# Varying a minibinder against a Caenorhabditis SXP/RAL-2 protein

Our target is a Caenorhabditis protein of the SXP/RAL-2 family, containing an Ani s 5-like cation-binding domain. The site spans several helices, a loop early in the chain and the C-terminal tail.

Target sequence: MFKQLVLLSFCAFLAHATMNLPTQEEYDAELKAAGMTQGGIDGLRALSQKFVSQYPIVQANKEASDKFLADYNVEVQNYVKSMSPEDQKVYADSLKKYGLA

Our first lead is this 64-residue, three-helix minibinder: GKLTKAEEAEVAKLVKEFKAAARAKDHDRVKEIISQLWNVISPASPERASFILLFVVTAQGRLQ

Predicted starting complex, target first:
Amino acid sequence: MFKQLVLLSFCAFLAHATMNLPTQEEYDAELKAAGMTQGGIDGLRALSQKFVSQYPIVQANKEASDKFLADYNVEVQNYVKSMSPEDQKVYADSLKKYGLA
Amino acid sequence: GKLTKAEEAEVAKLVKEFKAAARAKDHDRVKEIISQLWNVISPASPERASFILLFVVTAQGRLQ
Repeated sequence: MFKQLVLLSFCAFLAHATMNLPTQEEYDAELKAAGMTQGGIDGLRALSQKFVSQYPIVQANKEASDKFLADYNVEVQNYVKSMSPEDQKVYADSLKKYGLA
Repeated sequence: GKLTKAEEAEVAKLVKEFKAAARAKDHDRVKEIISQLWNVISPASPERASFILLFVVTAQGRLQ
């Protein structure tokens, strides 16, 4: 029984090693469950919506996409710095959860 | 919509390549992979495309 529980937990961990892409709604819910304020969530969602609306416009032009990605990254960094320390920690933990930090 | 199993496998491959390129500070490769992720995800599952923002931020943080 304990041997099977350890094996099942290990298999579940390996299954989570593959990227599972959440929807925006699912990601917002994960952040809320982790304790992020609604204000923190709303700002991150707005940044995500900006990316989705603008990236396709610049994607085919290397100079435009390079500038957009650089400007976008600065905008996100500035937003995250403006968050409470608690919201910043939730954001940082979410990056780690997805293997991005 | 949902990604097909083939699309999920392609995304998983691209994410692995993204992490390697980011650690190597290969700026052009990171940007190429962001474009490839967009091309797989956005037509198949527009509601998941917003998640790509995390790759953009991660790439810049590691390249800075």

Nothing here is measured: the structures are computational predictions, and each outcome comes from scoring their interfaces. I label target residues as such; all others are the binder's.

## Round 1: p.Trp38Phe and p.Arg48Phe

We begin with two phenylalanines. One replaces Trp38, which lies against target Phe51, Val52, Tyr55, Pro56 and Gln59; the other replaces Arg48, which hydrogen-bonds to the backbone of target Leu21.

The pair is predicted to be severely damaging. The binder shifts, Phe38 misses target Val52 and Gln59, and Phe48 cannot make the hydrogen bond. Either loss could be responsible.

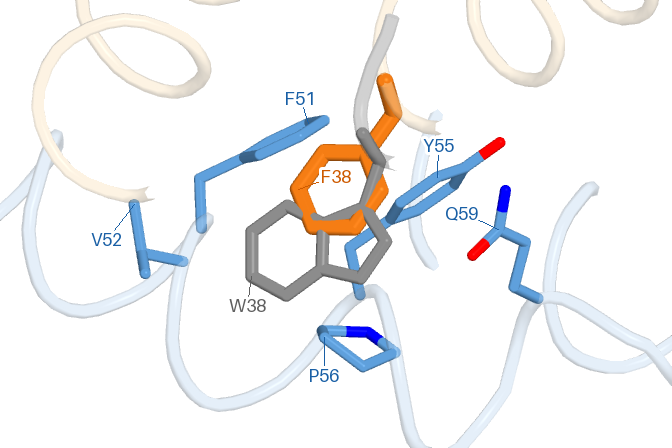
Here is p.Trp38Phe, old side chain gray and new orange, with target Phe51, Val52, Tyr55, Pro56 and Gln59 in blue. Dashes in these pictures mark polar contacts in a single prediction; the discussion ignores those that don't recur across predictions.

## Round 2: p.Val11Leu and p.Ile41Trp

Val11 and Ile41 both touch target Leu21, and both now grow larger.

This variant underperforms in silico. Trp41 keeps the contact, while Leu11 only grazes target Met19. Perhaps the extra bulk fits poorly beside this loop.

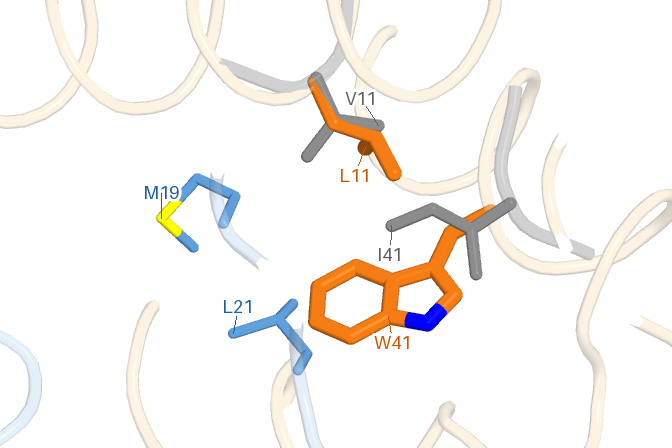
Mutations p.Ile41Trp and p.Val11Leu appear with target Met19 and Leu21.

## Round 3: p.Glu47Lys and p.Val56Met

Lysine replaces Glu47, which touches target Thr23 and shares a backbone hydrogen bond with target Gln24. Methionine replaces Val56, a neighbor of target Phe51, Leu69 and Tyr72.

The mutations are predicted to be tolerated, but a tie leaves the current lead in place. Met56 meets target Tyr72 and Asn73. Lys47 keeps the bond, presumably because it needs no particular side chain.

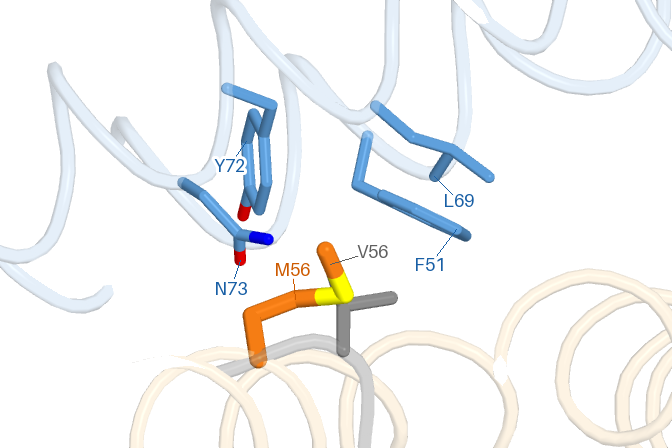
We see p.Val56Met among target Phe51, Leu69, Tyr72 and Asn73.

## Round 4: p.Lys2Pro and p.Phe51Val

Lys2, which has no lasting partner, becomes proline. The binder's Phe51, resting against target Leu21, Pro22, Tyr27 and Tyr98, becomes valine.

The result scores above the start and becomes the current lead. Pro2 stays free, Val51 meets target Gln24 and Tyr27, and the binder resettles, bringing Val15 and Phe18 onto target Leu100. Removing the ring may allow better seating, though neither mutation is tested alone.

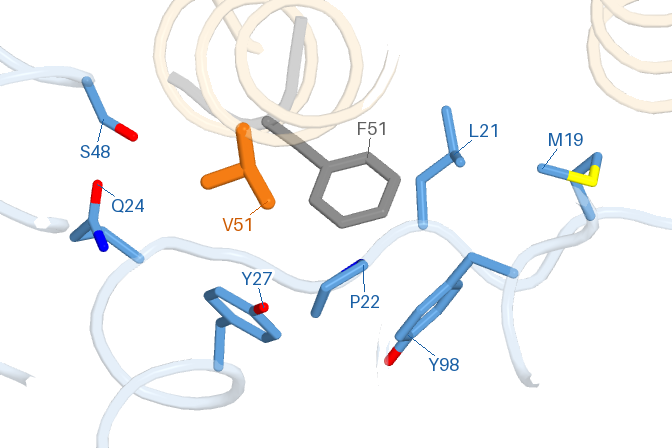
Target Leu21, Pro22, Gln24, Tyr27 and Tyr98 accompany p.Phe51Val.

## Round 5: p.Leu54Val

In this new orientation, Leu54 sits among target Leu44, Leu47 and Val76. It now shortens to valine.

That is computed to be unfavorable. Val54 touches target Ser48 and Tyr72 instead, and Val57 leaves target Val76. Possibly valine suffers by surrendering nonpolar contacts with no hydrogen bond in exchange.

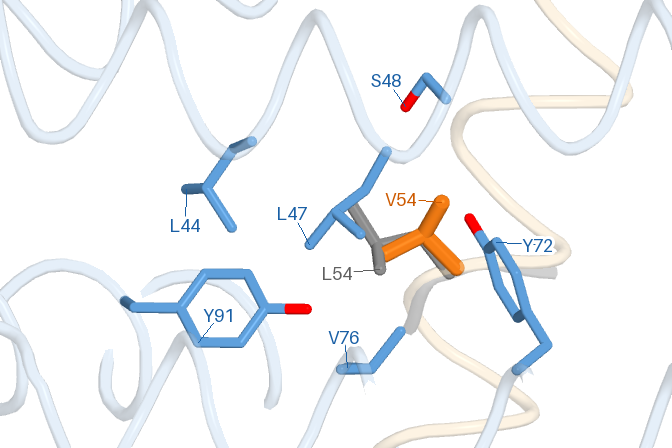
This is p.Leu54Val with target Leu44, Leu47, Ser48, Tyr72 and Val76.

## Round 6: p.Trp38Asn and p.Leu54Gly

Asparagine replaces Trp38, which covers target Phe51, Val52, Tyr55 and Pro56. Glycine replaces Leu54 beside target Leu44, Leu47 and Val76.

The design scores far below the current lead. Asn38 touches target Tyr55 and hydrogen-bonds to target Gln59, while Gly54 has no regular partner. Lost nonpolar burial is a likely cause, and glycine may also loosen the helix.

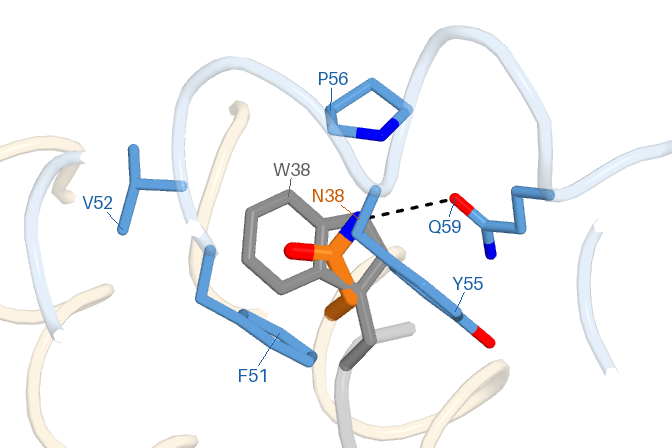
Mutation p.Trp38Asn appears beside target Phe51, Val52, Tyr55, Pro56 and Gln59.

## Round 7: p.Lys16Gln and p.Phe18Lys

On the first helix, Lys16 brushes target Phe13 and Phe18 leans on target Leu100. They become glutamine and lysine.

Together they are predicted to be damaging. Neither new residue holds onto the target, and Lys31 loses its salt bridge to target Asp66. Putting a charge where a ring met a leucine plausibly contributes.

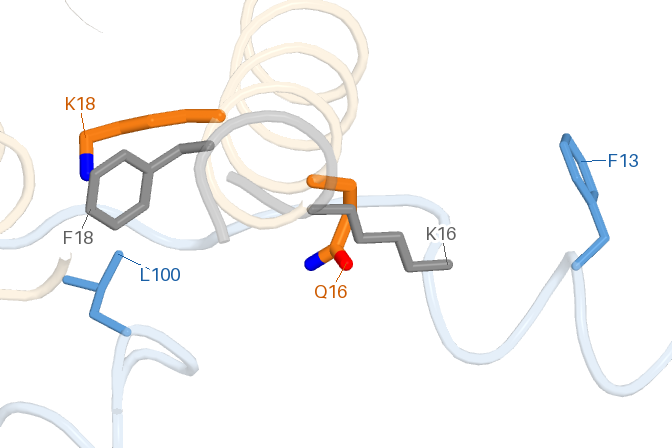
Target Phe13 and Leu100 are drawn with p.Phe18Lys and p.Lys16Gln.

## Round 8: p.Ala12Leu and p.Leu53Arg

Ala12, against target Ala17, becomes leucine; Leu53, against target Phe51, becomes arginine.

This scores about level with the current lead. The binder moves, Leu12 skims target His16 and Met19, and Arg53 lies along target Phe51 and Tyr72, hydrogen-bonding to target Ser48. Losses elsewhere, including Arg48's salt bridge to target Glu26, may cancel the gains.

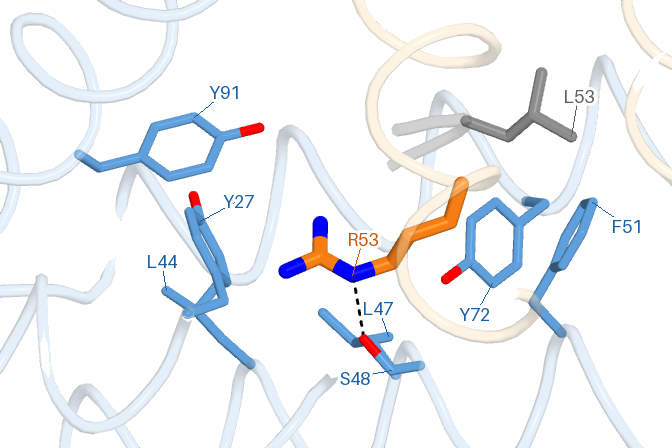
Here p.Leu53Arg is shown with target Ser48, Phe51, Tyr72 and their neighbors.

## Round 9: p.Ile41Tyr and p.Pro46Leu

Tyrosine takes over from Ile41 at target Leu21, and leucine from Pro46, which just reaches target Val52.

The pair underperforms badly in silico. Tyr41 still meets target Leu21, and Leu46 rests more fully on target Val52, so the contacts do not explain the drop.

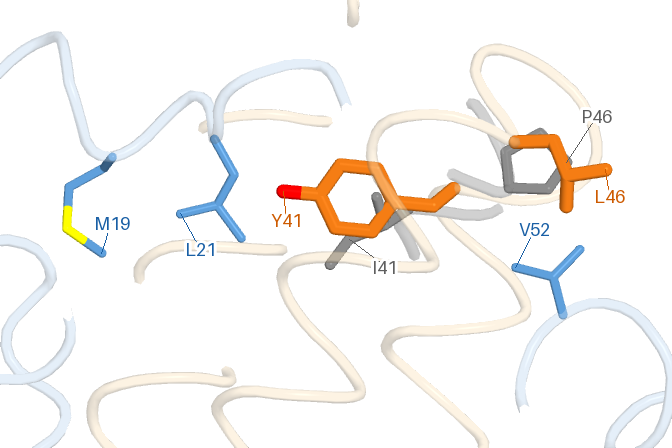
We see p.Ile41Tyr and p.Pro46Leu with target Met19, Leu21 and Val52.

## Round 10: p.Lys16Glu and p.Ile52Val

Lys16, at the edge of target Phe13, reverses its charge. Ile52, touching target Leu21, shrinks to valine.

The effect is computed to be neutral. Glu16 loses a contact that is probably too marginal to matter, and Val52 still reaches target Leu21.

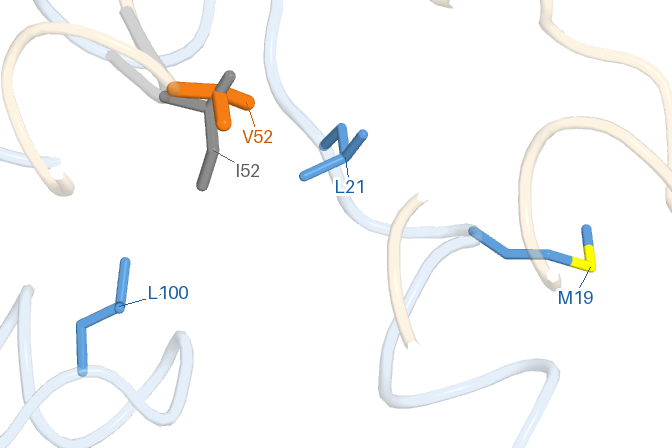
Target Met19, Leu21 and Leu100 accompany p.Ile52Val.

## Round 11: p.Glu8Leu

Next, Glu8, which lies against target Met19, becomes leucine.

This single mutation is predicted to be advantageous, and we carry it forward. Leu8 contacts target Asn20 and Leu21. Pro2 also reaches target Asn20, and Leu3 makes a backbone hydrogen bond there. A nonpolar side chain seems to help the binder's N-terminus settle along the loop.

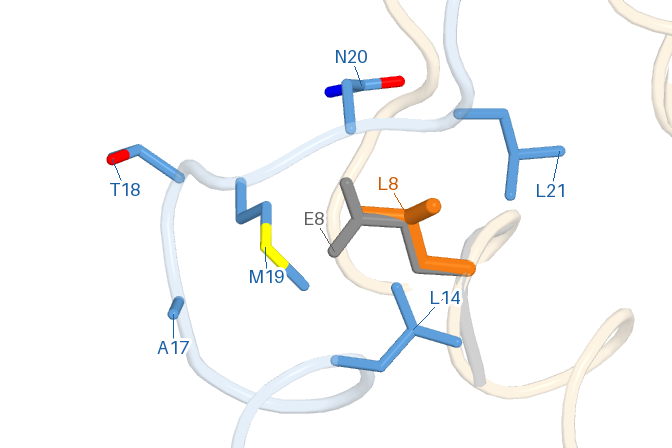
This is p.Glu8Leu near target Met19, Asn20 and Leu21.

## Round 12: p.Trp38Ala

Alanine now replaces Trp38, removing the ring system that spans target Phe51, Val52, Tyr55 and Pro56.

The mutation is computed to be highly unfavorable. Ala38 reaches only target Tyr55, and Val15 and Phe18 leave target Leu100. With this position isolated, we can infer that the patch needs a broad nonpolar face.

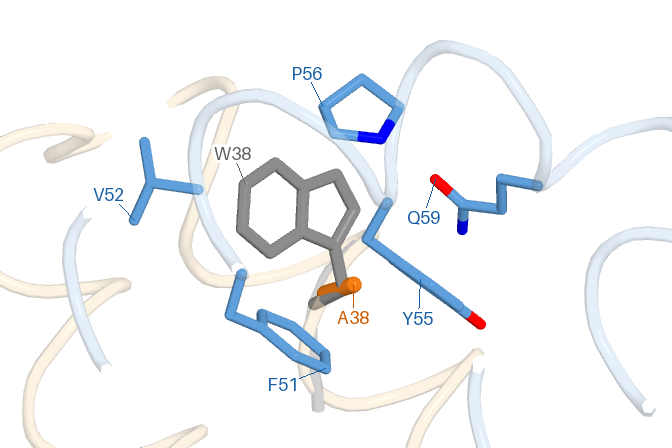
Target Phe51, Val52, Tyr55, Pro56 and Gln59 are drawn with p.Trp38Ala.

## Round 13: p.Lys19Thr and p.Leu54Phe

Lys19, hydrogen-bonded to the backbone of target Gly99, becomes threonine. Leu54, among target Leu44, Leu47 and Val76, becomes phenylalanine.

This variant scores far below the current lead. Thr19 loses the bond, while Phe54 trades target Leu44 for target Ser48, Tyr72 and Tyr91. The ring may disturb the fit, or the missing bond may matter; we cannot separate them.

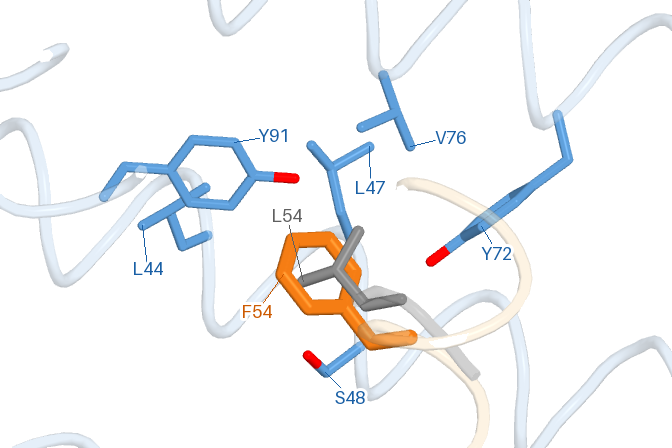
Mutation p.Leu54Phe appears among target Leu44, Leu47, Ser48, Tyr72, Val76 and Tyr91.

## Round 14: p.Lys5Glu and p.Asn39Leu

Lys5, with no consistent target contact, becomes glutamate. Asn39, hydrogen-bonded to target Gln59, becomes leucine.

The pair is predicted to be tolerated, without gain. Glu5 remains free and Leu39 only brushes target Gln59, suggesting that this bond is dispensable.

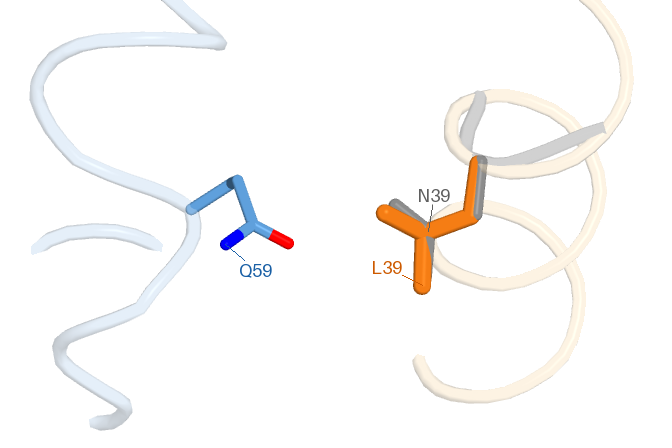
Here is p.Asn39Leu beside target Gln59.

## Round 15: p.Leu8Gln and p.Arg48Met

Glutamine replaces Leu8 at target Asn20 and Leu21. Methionine replaces Arg48, which bonds to the backbone of target Leu21 and pairs with target Glu26.

In silico, this roughly matches the current lead. Gln8 touches target Thr18 and shares a backbone hydrogen bond with target Met19; Met48 runs along target Leu21, Pro22 and Thr23. These contacts may compensate for arginine's lost bonds.

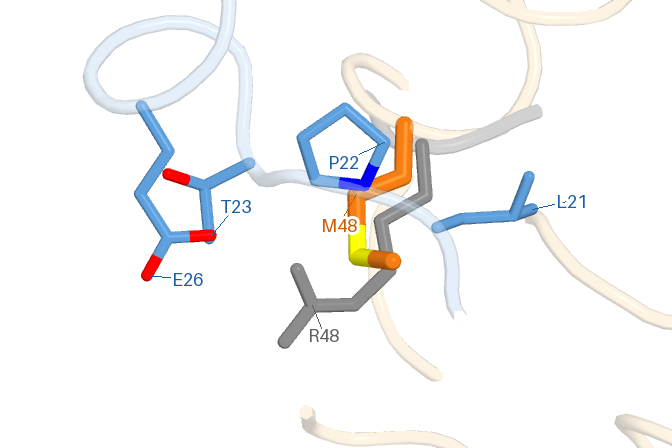
We see p.Arg48Met with target Leu21, Pro22, Thr23 and Glu26.

## Round 16: p.Ser50Gly and p.Phe55Gln

Ser50, which bonds to the backbone of target Ser48 and touches target Phe51 and Val52, becomes glycine. Phe55, amid target Tyr27, Tyr91, Leu95, Tyr98 and Leu100, becomes glutamine.

The pair outperforms the current lead in silico and replaces it. Gly50 makes a backbone hydrogen bond with target Ser48, Gln55 retains target Tyr27, Leu95 and Tyr98, and Ile52 gains target Tyr98. Less bulk may let the third helix sit better, though neither mutation earns sole credit.

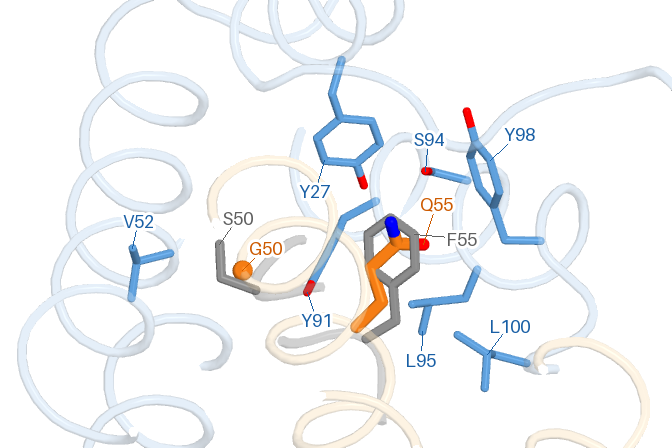
Target Tyr27, Val52, Tyr91, Leu95, Tyr98 and Leu100 accompany p.Phe55Gln and p.Ser50Gly.

## Round 17: p.Leu54Ser

Leu54, now touching target Leu44, Leu47, Ser48 and Val76, becomes serine.

This is predicted to be tolerated, and the current lead stays. Ser54 hydrogen-bonds to target Tyr72, and Gln55 to target Tyr27. These bonds may repay the lost packing, although the background differs from the one in which valine fell short.

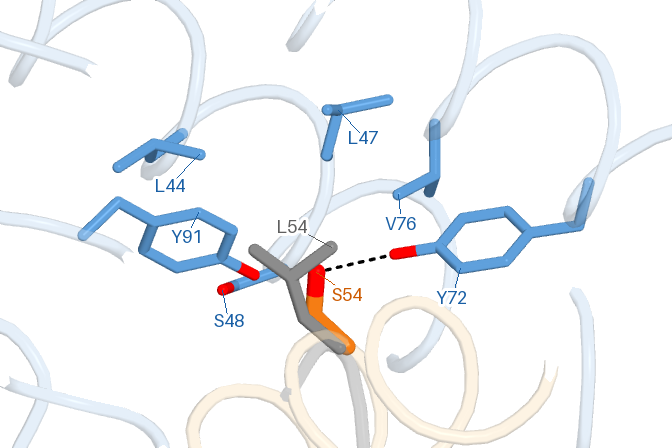
This is p.Leu54Ser with target Leu44, Leu47, Ser48, Tyr72 and Val76.

## What this target wants

The best design comes from round 16 and scores far above the start, with a confidently predicted interface. It carries p.Lys2Pro, p.Glu8Leu, p.Ser50Gly, p.Phe51Val and p.Phe55Gln.

Its sequence: GPLTKAELAEVAKLVKEFKAAARAKDHDRVKEIISQLWNVISPASPERAGVILLQVVTAQGRLQ

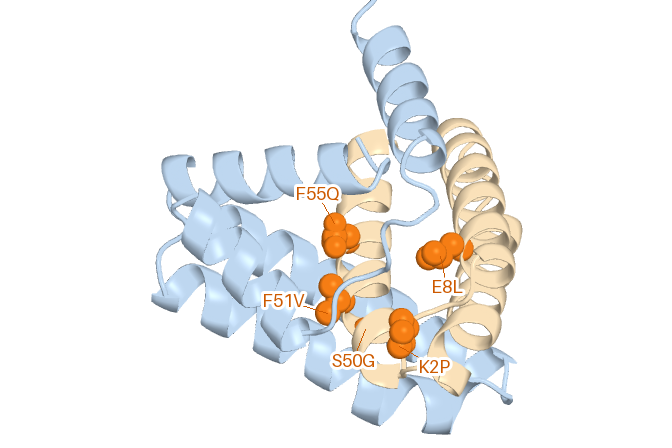
The whole complex shows the target in pale blue and the binder in pale orange, with side chains changed from the start as orange spheres.

Most clearly, the predictions favor Trp38 across target Phe51, Val52, Tyr55 and Pro56: every variant lacking it falls far behind. Along the target loop around Leu21, they favor leucine over glutamate at binder position 8, and modest aliphatic residues at 11 and 41. On the third helix they favor compact Gly50 and Val51 and flexible Gln55, each tested only in a pair. Position 54 suits leucine or, in the best design, a hydrogen-bonding serine.

The predictions argue against valine at 54. More tentatively, because the mutations are paired, they discourage aromatic rings at 41, 48 and 54, and replacing Phe18 or Lys19, which hold the target's tail.